Nanobody variants against the RQC P-site tRNA stabilizing factor

The target is the RQC P-site tRNA stabilizing factor from Synergistota.

Target sequence: MRLDRFLKLARIVKRRTVAQEMVDIGAVRVNGRGAKPSAAVKAGDLLEVAFPNRVLALRVLTEDEGSLKRGQPCFEVVEERRVDREEKPW

Starting nanobody: EVQLVESGGGLVQPGGSLRLSCAASGFLFHFFTMSWVRQAPGKGLEWIGRISQLGSTDYNPSLQSLVTISRDNSKNTLYLQMNSLRAEDTATYYCARSSFSTNEPDYWGQGTTVTVSS

Here is the predicted structure of the unmutated complex.
């Protein structure tokens, strides 16, 4: 599944166009590296998602669209940390 | 397309105040550190200050008492408040966006001109 689609379907980001732009600017890392919005996401991947005030690190459990649409767990949160006013997310 | 459009420049008397605006569009404004830079006629660029995505500011020490940078993320707008203006503050004022990953500016506005004349 495309990274931008996964972020939207997993409800990590509300809009797919915002997810795509977040990936393009470097606010999303896959297994410690930057990615394109079209990058493939698979079970076992570590995703790090930077919001202005926090960073979410998660493990992908499934990329199956049917499972996502049935509301099955699709990721687990490994870590969530706040970004202080004076720090960049990475 | 990333756009930064400065406004609010004009003629002001010495000792006066002025507020500049920078309207941002085409990018996730809330995610980026933003900066103000100026260029006096015949001079090089002078850094004024920056404001982080969370509102933390850092200023050129020589200008710190004269300027205040703020942002309104709901309006995608960056501001520069200037007080106690002097003739040497006559310049073109630019807003700039820093790259998400670095401190390097990656987009600049066209500038707005401030003239301080007696």
């Amino acid at each position: 599944m495309r990274l931008d689609r996964f972020l939207k379907l997993a409800r990590i980001v509300k809009r797919r166009t915002v997810a795509q732009e977040m990936v393009d600017i470097g606010a999303v890392r896959v297994n410690g590296r930057g990615a394109k919005p079209s990058a493939a996401v698979k079970a076992g991947d570590l995703l790090e998602v930077a919001f202005p005030n926090r960073v979410l690190a998660l493990r992908v459990l499934t990329e199956d669209e049917g499972s996502l649409k049935r509301g099955q767990p699709c990721f687990e949160v490994v870590e969530e940390r706040r970004v202080d006013r004076e720090e960049k997310p990475w | 397309e990333v756009q930064l459009v400065e406004s609010g420049g004009g003629l002001v008397q010495p000792g006066g105040s002025l507020r500049l605006s920078c309207a941002a569009s085409g990018f996730l404004f809330h995610f980026f550190t933003m900066s103000w830079v100026r260029q006096a006629p015949g001079k090089g660029l002078e850094w004024i200050g920056r404001i982080s995505q969370l509102g933390s500011t850092d200023y050129n020490p020589s200008l710190q008492s004269l300027v205040t940078i703020s942002r309104d993320n709901s309006k995608n707008t960056l501001y520069l408040q200037m007080n106690s203006l002097r003739a040497e503050d006559t310049a073109t004022y630019y807003c700039a966006r820093s790259s998400f990953s670095t401190n390097e500016p990656d987009y600049w506005g066209q500038g707005t001109t401030v003239t301080v004349s007696s």

Every structure and outcome here is a computer model's prediction, and none is a laboratory measurement.

We begin with S98E in the nanobody's CDR3, numbering residues sequentially along each chain. S98 has no steady contact with the target. Predicted binding is greatly reduced, and the starting design remains our baseline, the best so far. The candidate has no reliable binding pose, which the serine's contacts don't explain.

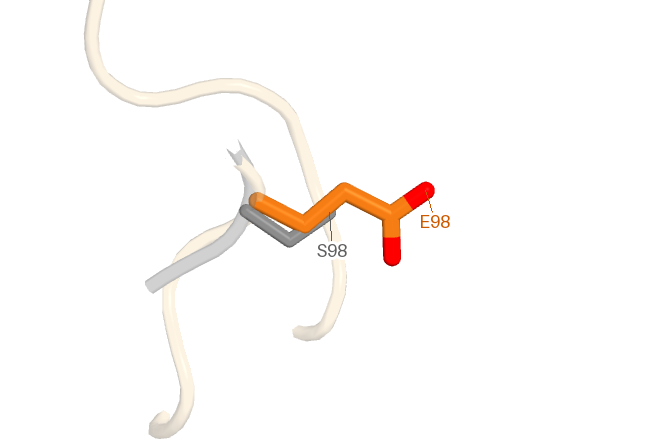
S98E on the earlier pose, old side chain gray and new orange, with no target residue (otherwise blue) near enough to draw. Each close-up shows one of several predicted models, with close polar atoms joined by dashes; some don't hold up in repeat predictions, and the text doesn't count them.

Next is F100R, also in CDR3. The phenylalanine rests against target I25, G26, A27, A50, P89 and W90. This candidate is far inferior by the score and cannot be placed with confidence. That largely nonpolar patch probably suits an aromatic ring much better than a charged group.

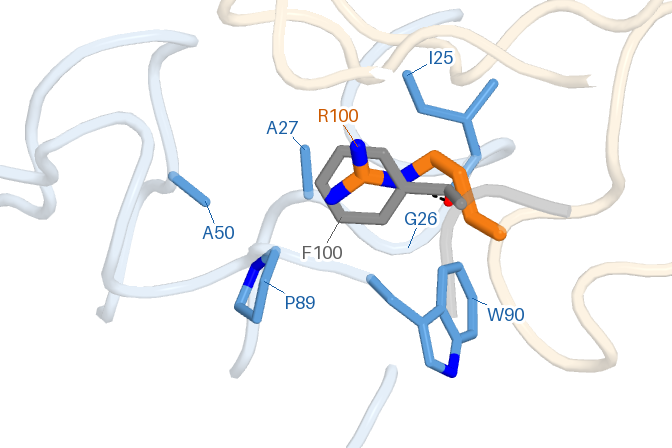
F100R with target I25, G26, A27, A50, P89 and W90.

In CDR1, H30S replaces a histidine lying against target P52. Predicted binding is improved, and this becomes the baseline. The serine only grazes P52, and binder N103 loses its hydrogen bond to target K88. Lost contacts don't explain a gain, though a smaller residue may ease crowding.

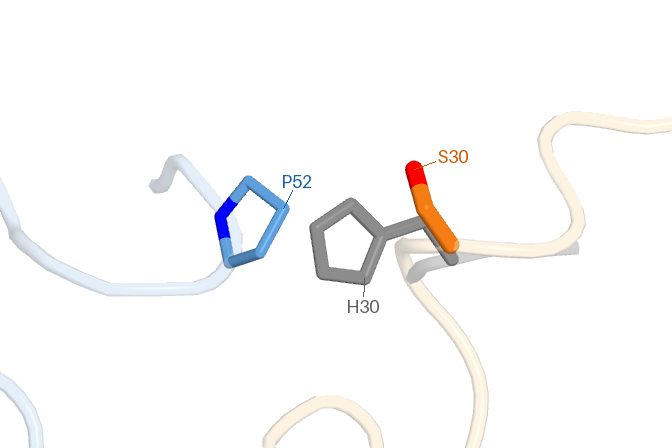
H30S beside target P52.

Turning to CDR2, we have L54F, at a leucine touching target N53 and R85. Predicted binding is sharply reduced, and no dependable pose emerges. The rigid ring may be too bulky for the space leucine occupies.

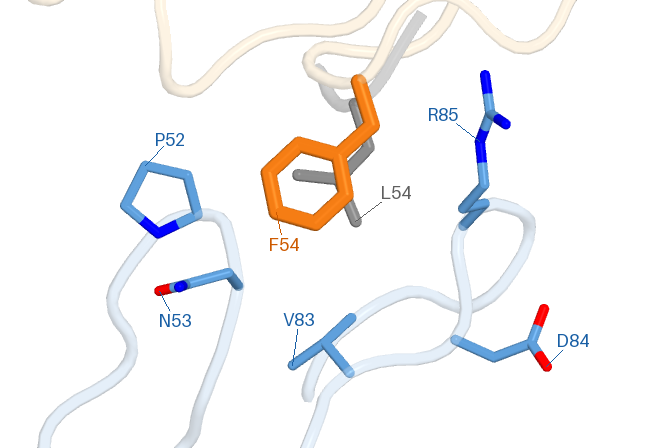
L54F on the earlier pose, with target P52, N53, V83, D84 and R85.

L54E gives that same leucine's place, against target N53 and R85, to an acid. The result is far inferior by the score, with no settled pose. We might expect glutamate to pair with the arginine, but the site seems to prefer nonpolar packing.

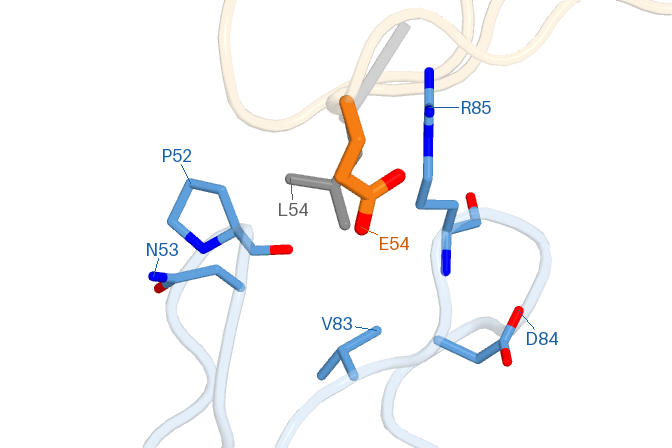
L54E on the earlier pose, with target P52, N53, V83, D84 and R85.

With L54G, the side chain that meets target N53 and R85 is removed altogether. Predicted binding is reduced. Glycine hardly reaches R85, and binder Q53 loses its hydrogen bond to the backbone of target P52. Leucine likely both fills space and steadies the loop.

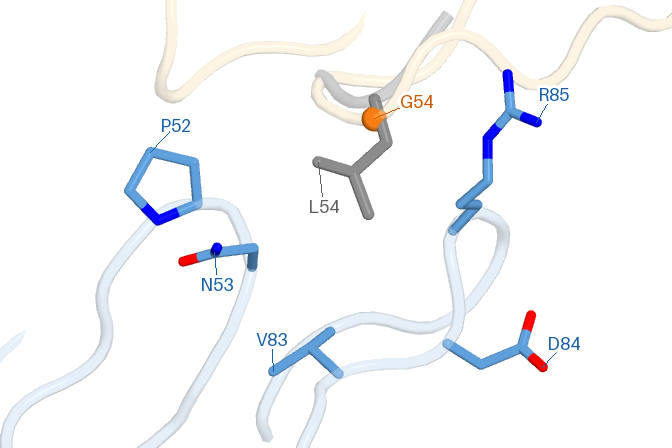
L54G with target P52, N53, V83, D84 and R85.

Back in CDR3, S99K changes a serine that makes a backbone hydrogen bond to target K88. The candidate is superior by the score, so S99K joins H30S in the baseline. The backbone bond persists, binder Q53 gains a hydrogen bond to the backbone of target E87, and binder S56 now touches target E86. Lysine adds no contact itself, so its benefit may be indirect, perhaps through a positive charge that complements this acidic stretch.

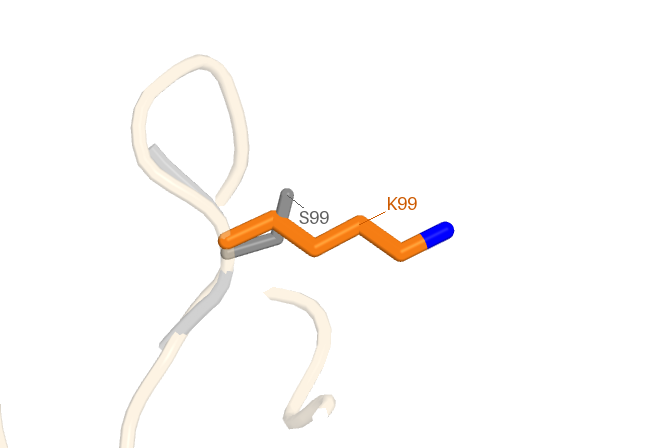
S99K, with no target residue near enough to draw.

Now consider F100M. The ring sits against target I25, G26, A27, A50, P89 and W90, and the residue has a backbone hydrogen bond to K88. Predicted binding is greatly reduced. Methionine keeps only I25 and A27, suggesting that being nonpolar is not enough and that a broad ring is needed to span the patch.

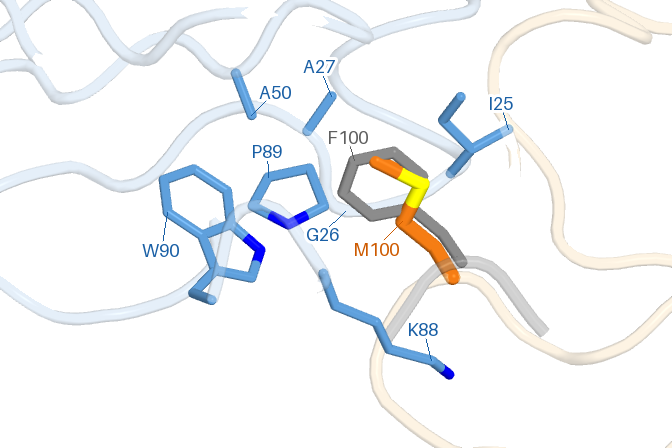
F100M with target I25, G26, A27, A50, K88, P89 and W90.

One position along, S101F replaces a serine that just brushes target K88 and W90. This one is inferior by the score. The ring meets target V83, K88 and P89, and binder R50 gains a salt bridge to target E86. However, binder S52, Q53 and L54 lose hydrogen bonds to the target loop carrying R85 and E87. The new packing apparently costs CDR2 too much of its hold.

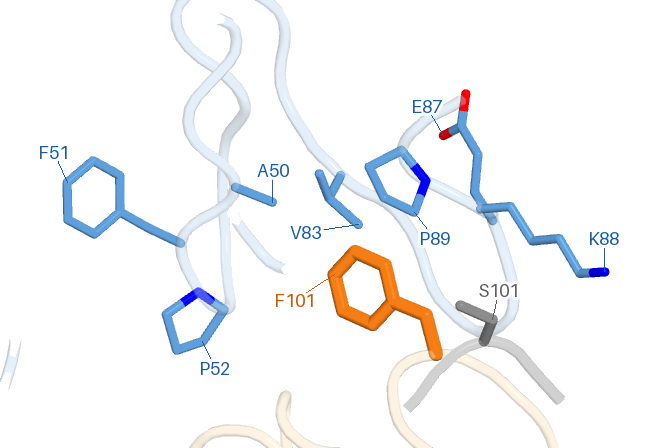
S101F, with the old binder on the new pose, near target residues including V83, K88 and P89.

We return to L54G on the current baseline, where leucine touches target P52, N53, V83 and R85 and makes a backbone hydrogen bond to R85. Predicted binding is greatly reduced. Only the backbone bond survives. The penalty exceeds the earlier one, plausibly because leucine now has more packing to lose.

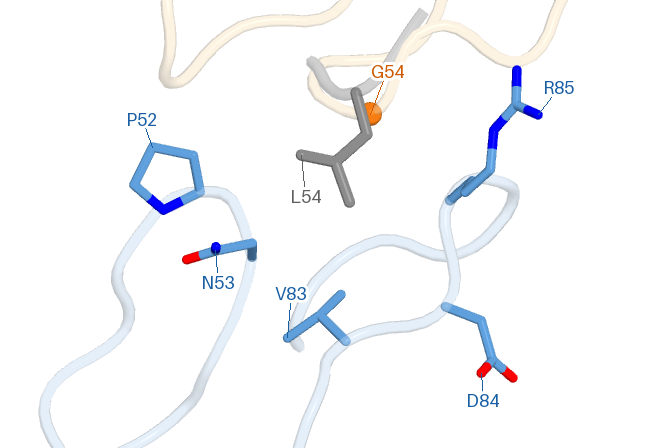
L54G in the K99 background, with target P52, N53, V83, D84 and R85.

In CDR1, F31V changes a ring lying against target P52 and the helix residues M22 and I25. By the score it is far inferior, and its placement is uncertain. Valine is probably too short to bridge these nonpolar side chains.

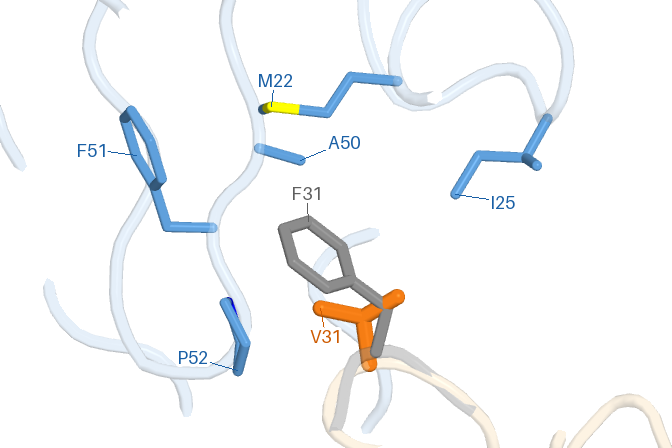
F31V on the earlier pose, with target M22, I25, A50, F51 and P52.

K99D reverses the charge of a residue whose only contact is a backbone hydrogen bond to target K88. Predicted binding is reduced. Aspartate holds no steady contact, and although binder N103 now touches K88, binder L54 loses its packing with target P52 and its bond to R85. Both serine and aspartate thus trail lysine, consistent with a preference for positive charge here.

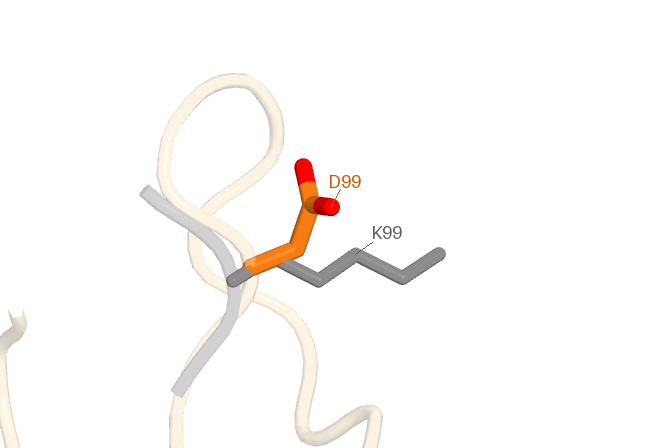
K99D, with no target residue near enough to draw.

Next comes L28F in CDR1. The leucine touches V18 and E21 on the target helix, with a backbone hydrogen bond to E21. The candidate is far inferior by the score. The nanobody adopts a different pose, with the ring against target F51, R54 and L56. The larger side chain may not fit at the helix.

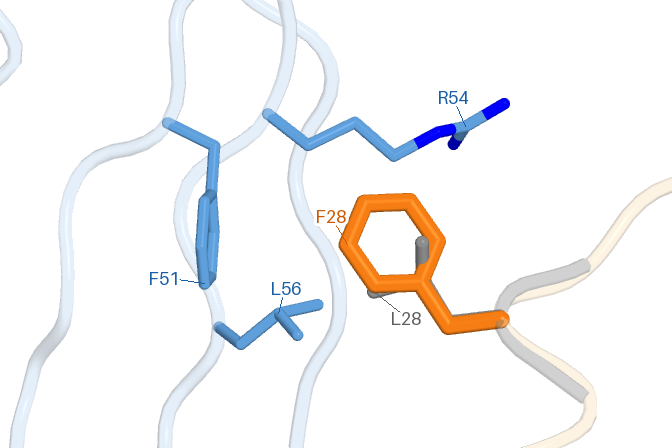
L28F, with the old binder on the new pose, near target F51, R54 and L56.

We revisit S98E, now with H30S and S99K in place and S98 lightly touching target K88. Predicted binding is improved, and the edit enters the baseline. Glutamate forms a salt bridge with K88, and binder S101 settles against target W90, though binder F100 loses its backbone bond to K88. The same edit was very costly in the starting design. The intervening edits may position the loop or balance its charge, but we cannot separate their roles.

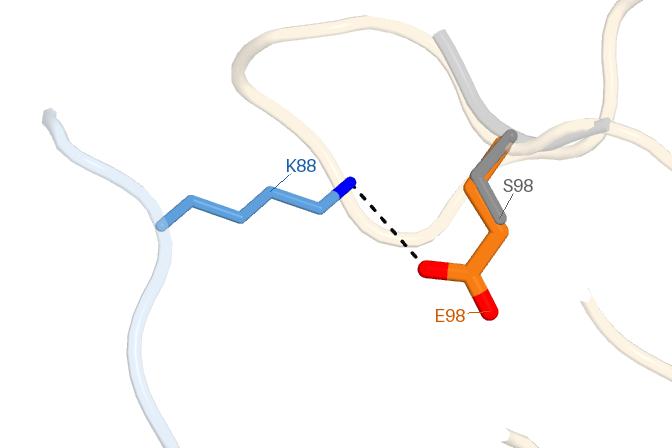
S98E beside target K88.

F31R puts arginine where the ring now contacts target M22, I25, F51 and P52. Predicted binding is severely reduced, with no trustworthy pose. Arginine has the length that valine lacked, but its charge is probably ill suited to this nonpolar surface.

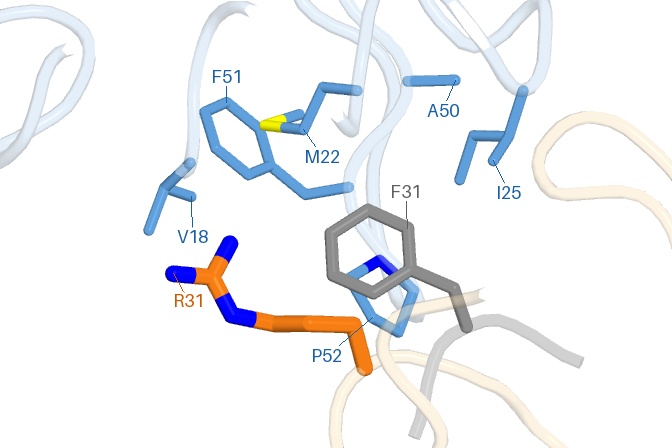
F31R with target V18, M22, I25, A50, F51 and P52.

In CDR2, S52R replaces a serine hydrogen bonded to the backbone of target R85. It is inferior by the score. Arginine bonds instead to the backbone of target E86 and lies against E86 and E87. Binder S56 picks up the bond to R85, while binder S101 loses its packing with target W90. The longer side chain may shift the fit, and it gains no salt bridge in return.

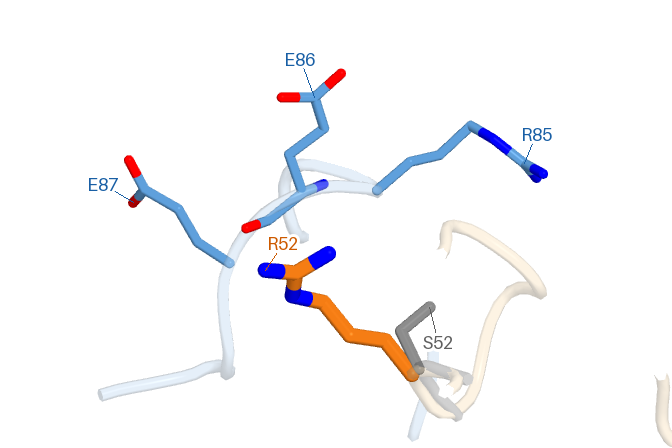
S52R with target R85, E86 and E87.

T102S removes a methyl group from a CDR3 residue with a backbone hydrogen bond to target K88. Predicted binding is essentially unchanged, and the baseline keeps threonine. Serine makes the same bond, so the methyl seems to matter little.

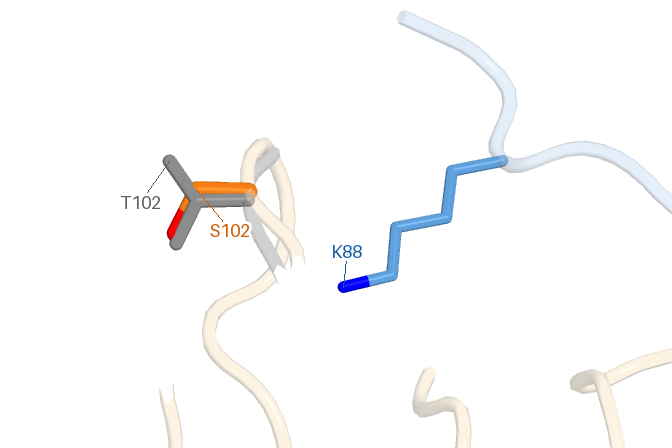
T102S beside target K88.

T102W puts tryptophan in place of that threonine, with its backbone bond to target K88. Predicted binding is greatly reduced, and no convincing pose is found. Since serine is tolerated, bulk is the likely problem.

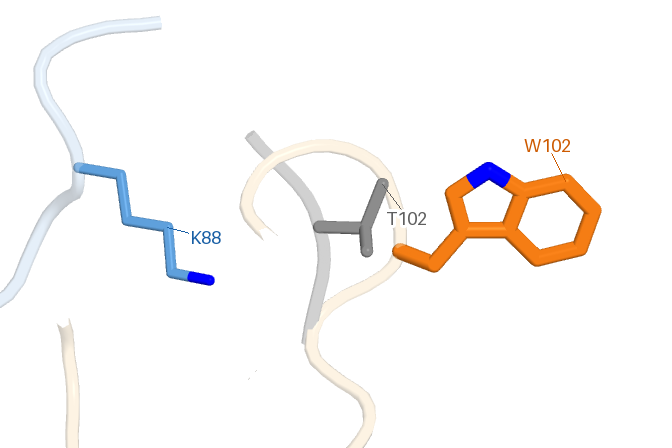
T102W on the earlier pose, beside target K88.

The best design overall carries H30S, S98E and S99K. It is far superior to the start by the score, and its interface is predicted with confidence.

Final nanobody: EVQLVESGGGLVQPGGSLRLSCAASGFLFSFFTMSWVRQAPGKGLEWIGRISQLGSTDYNPSLQSLVTISRDNSKNTLYLQMNSLRAEDTATYYCAREKFSTNEPDYWGQGTTVTVSS

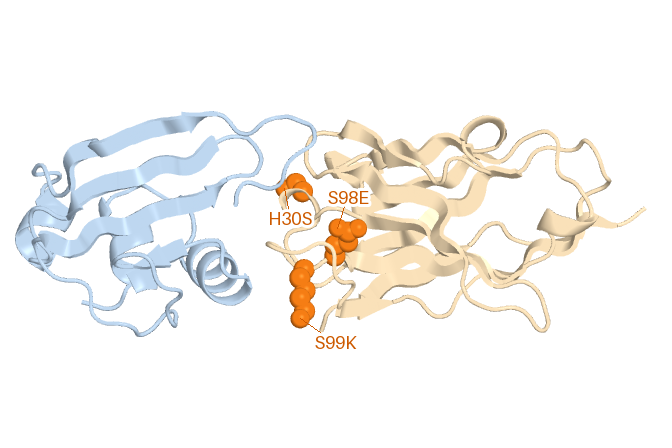
The final complex, target pale blue and binder pale orange, with side chains that differ from the start as orange spheres.

So what does this target want? The predictions favor phenylalanine at binder positions 31 and 100, the first covering target M22, I25, F51 and P52, the second spanning the patch from I25 to P89 and W90. They favor leucine at binder position 28, against the helix, and at 54, against the target loops. A small serine is preferred over histidine at binder position 30 and over arginine at 52.

Around target K88, the predictions favor backbone hydrogen bonds from CDR3, lysine at binder position 99 and a salt bridge from glutamate at 98, which helps only in the background carrying S30 and K99. They disfavor shrinking or charging binder F31, F100 or L54, placing an acid at 99, and adding large rings at 28, 54, 101 or 102.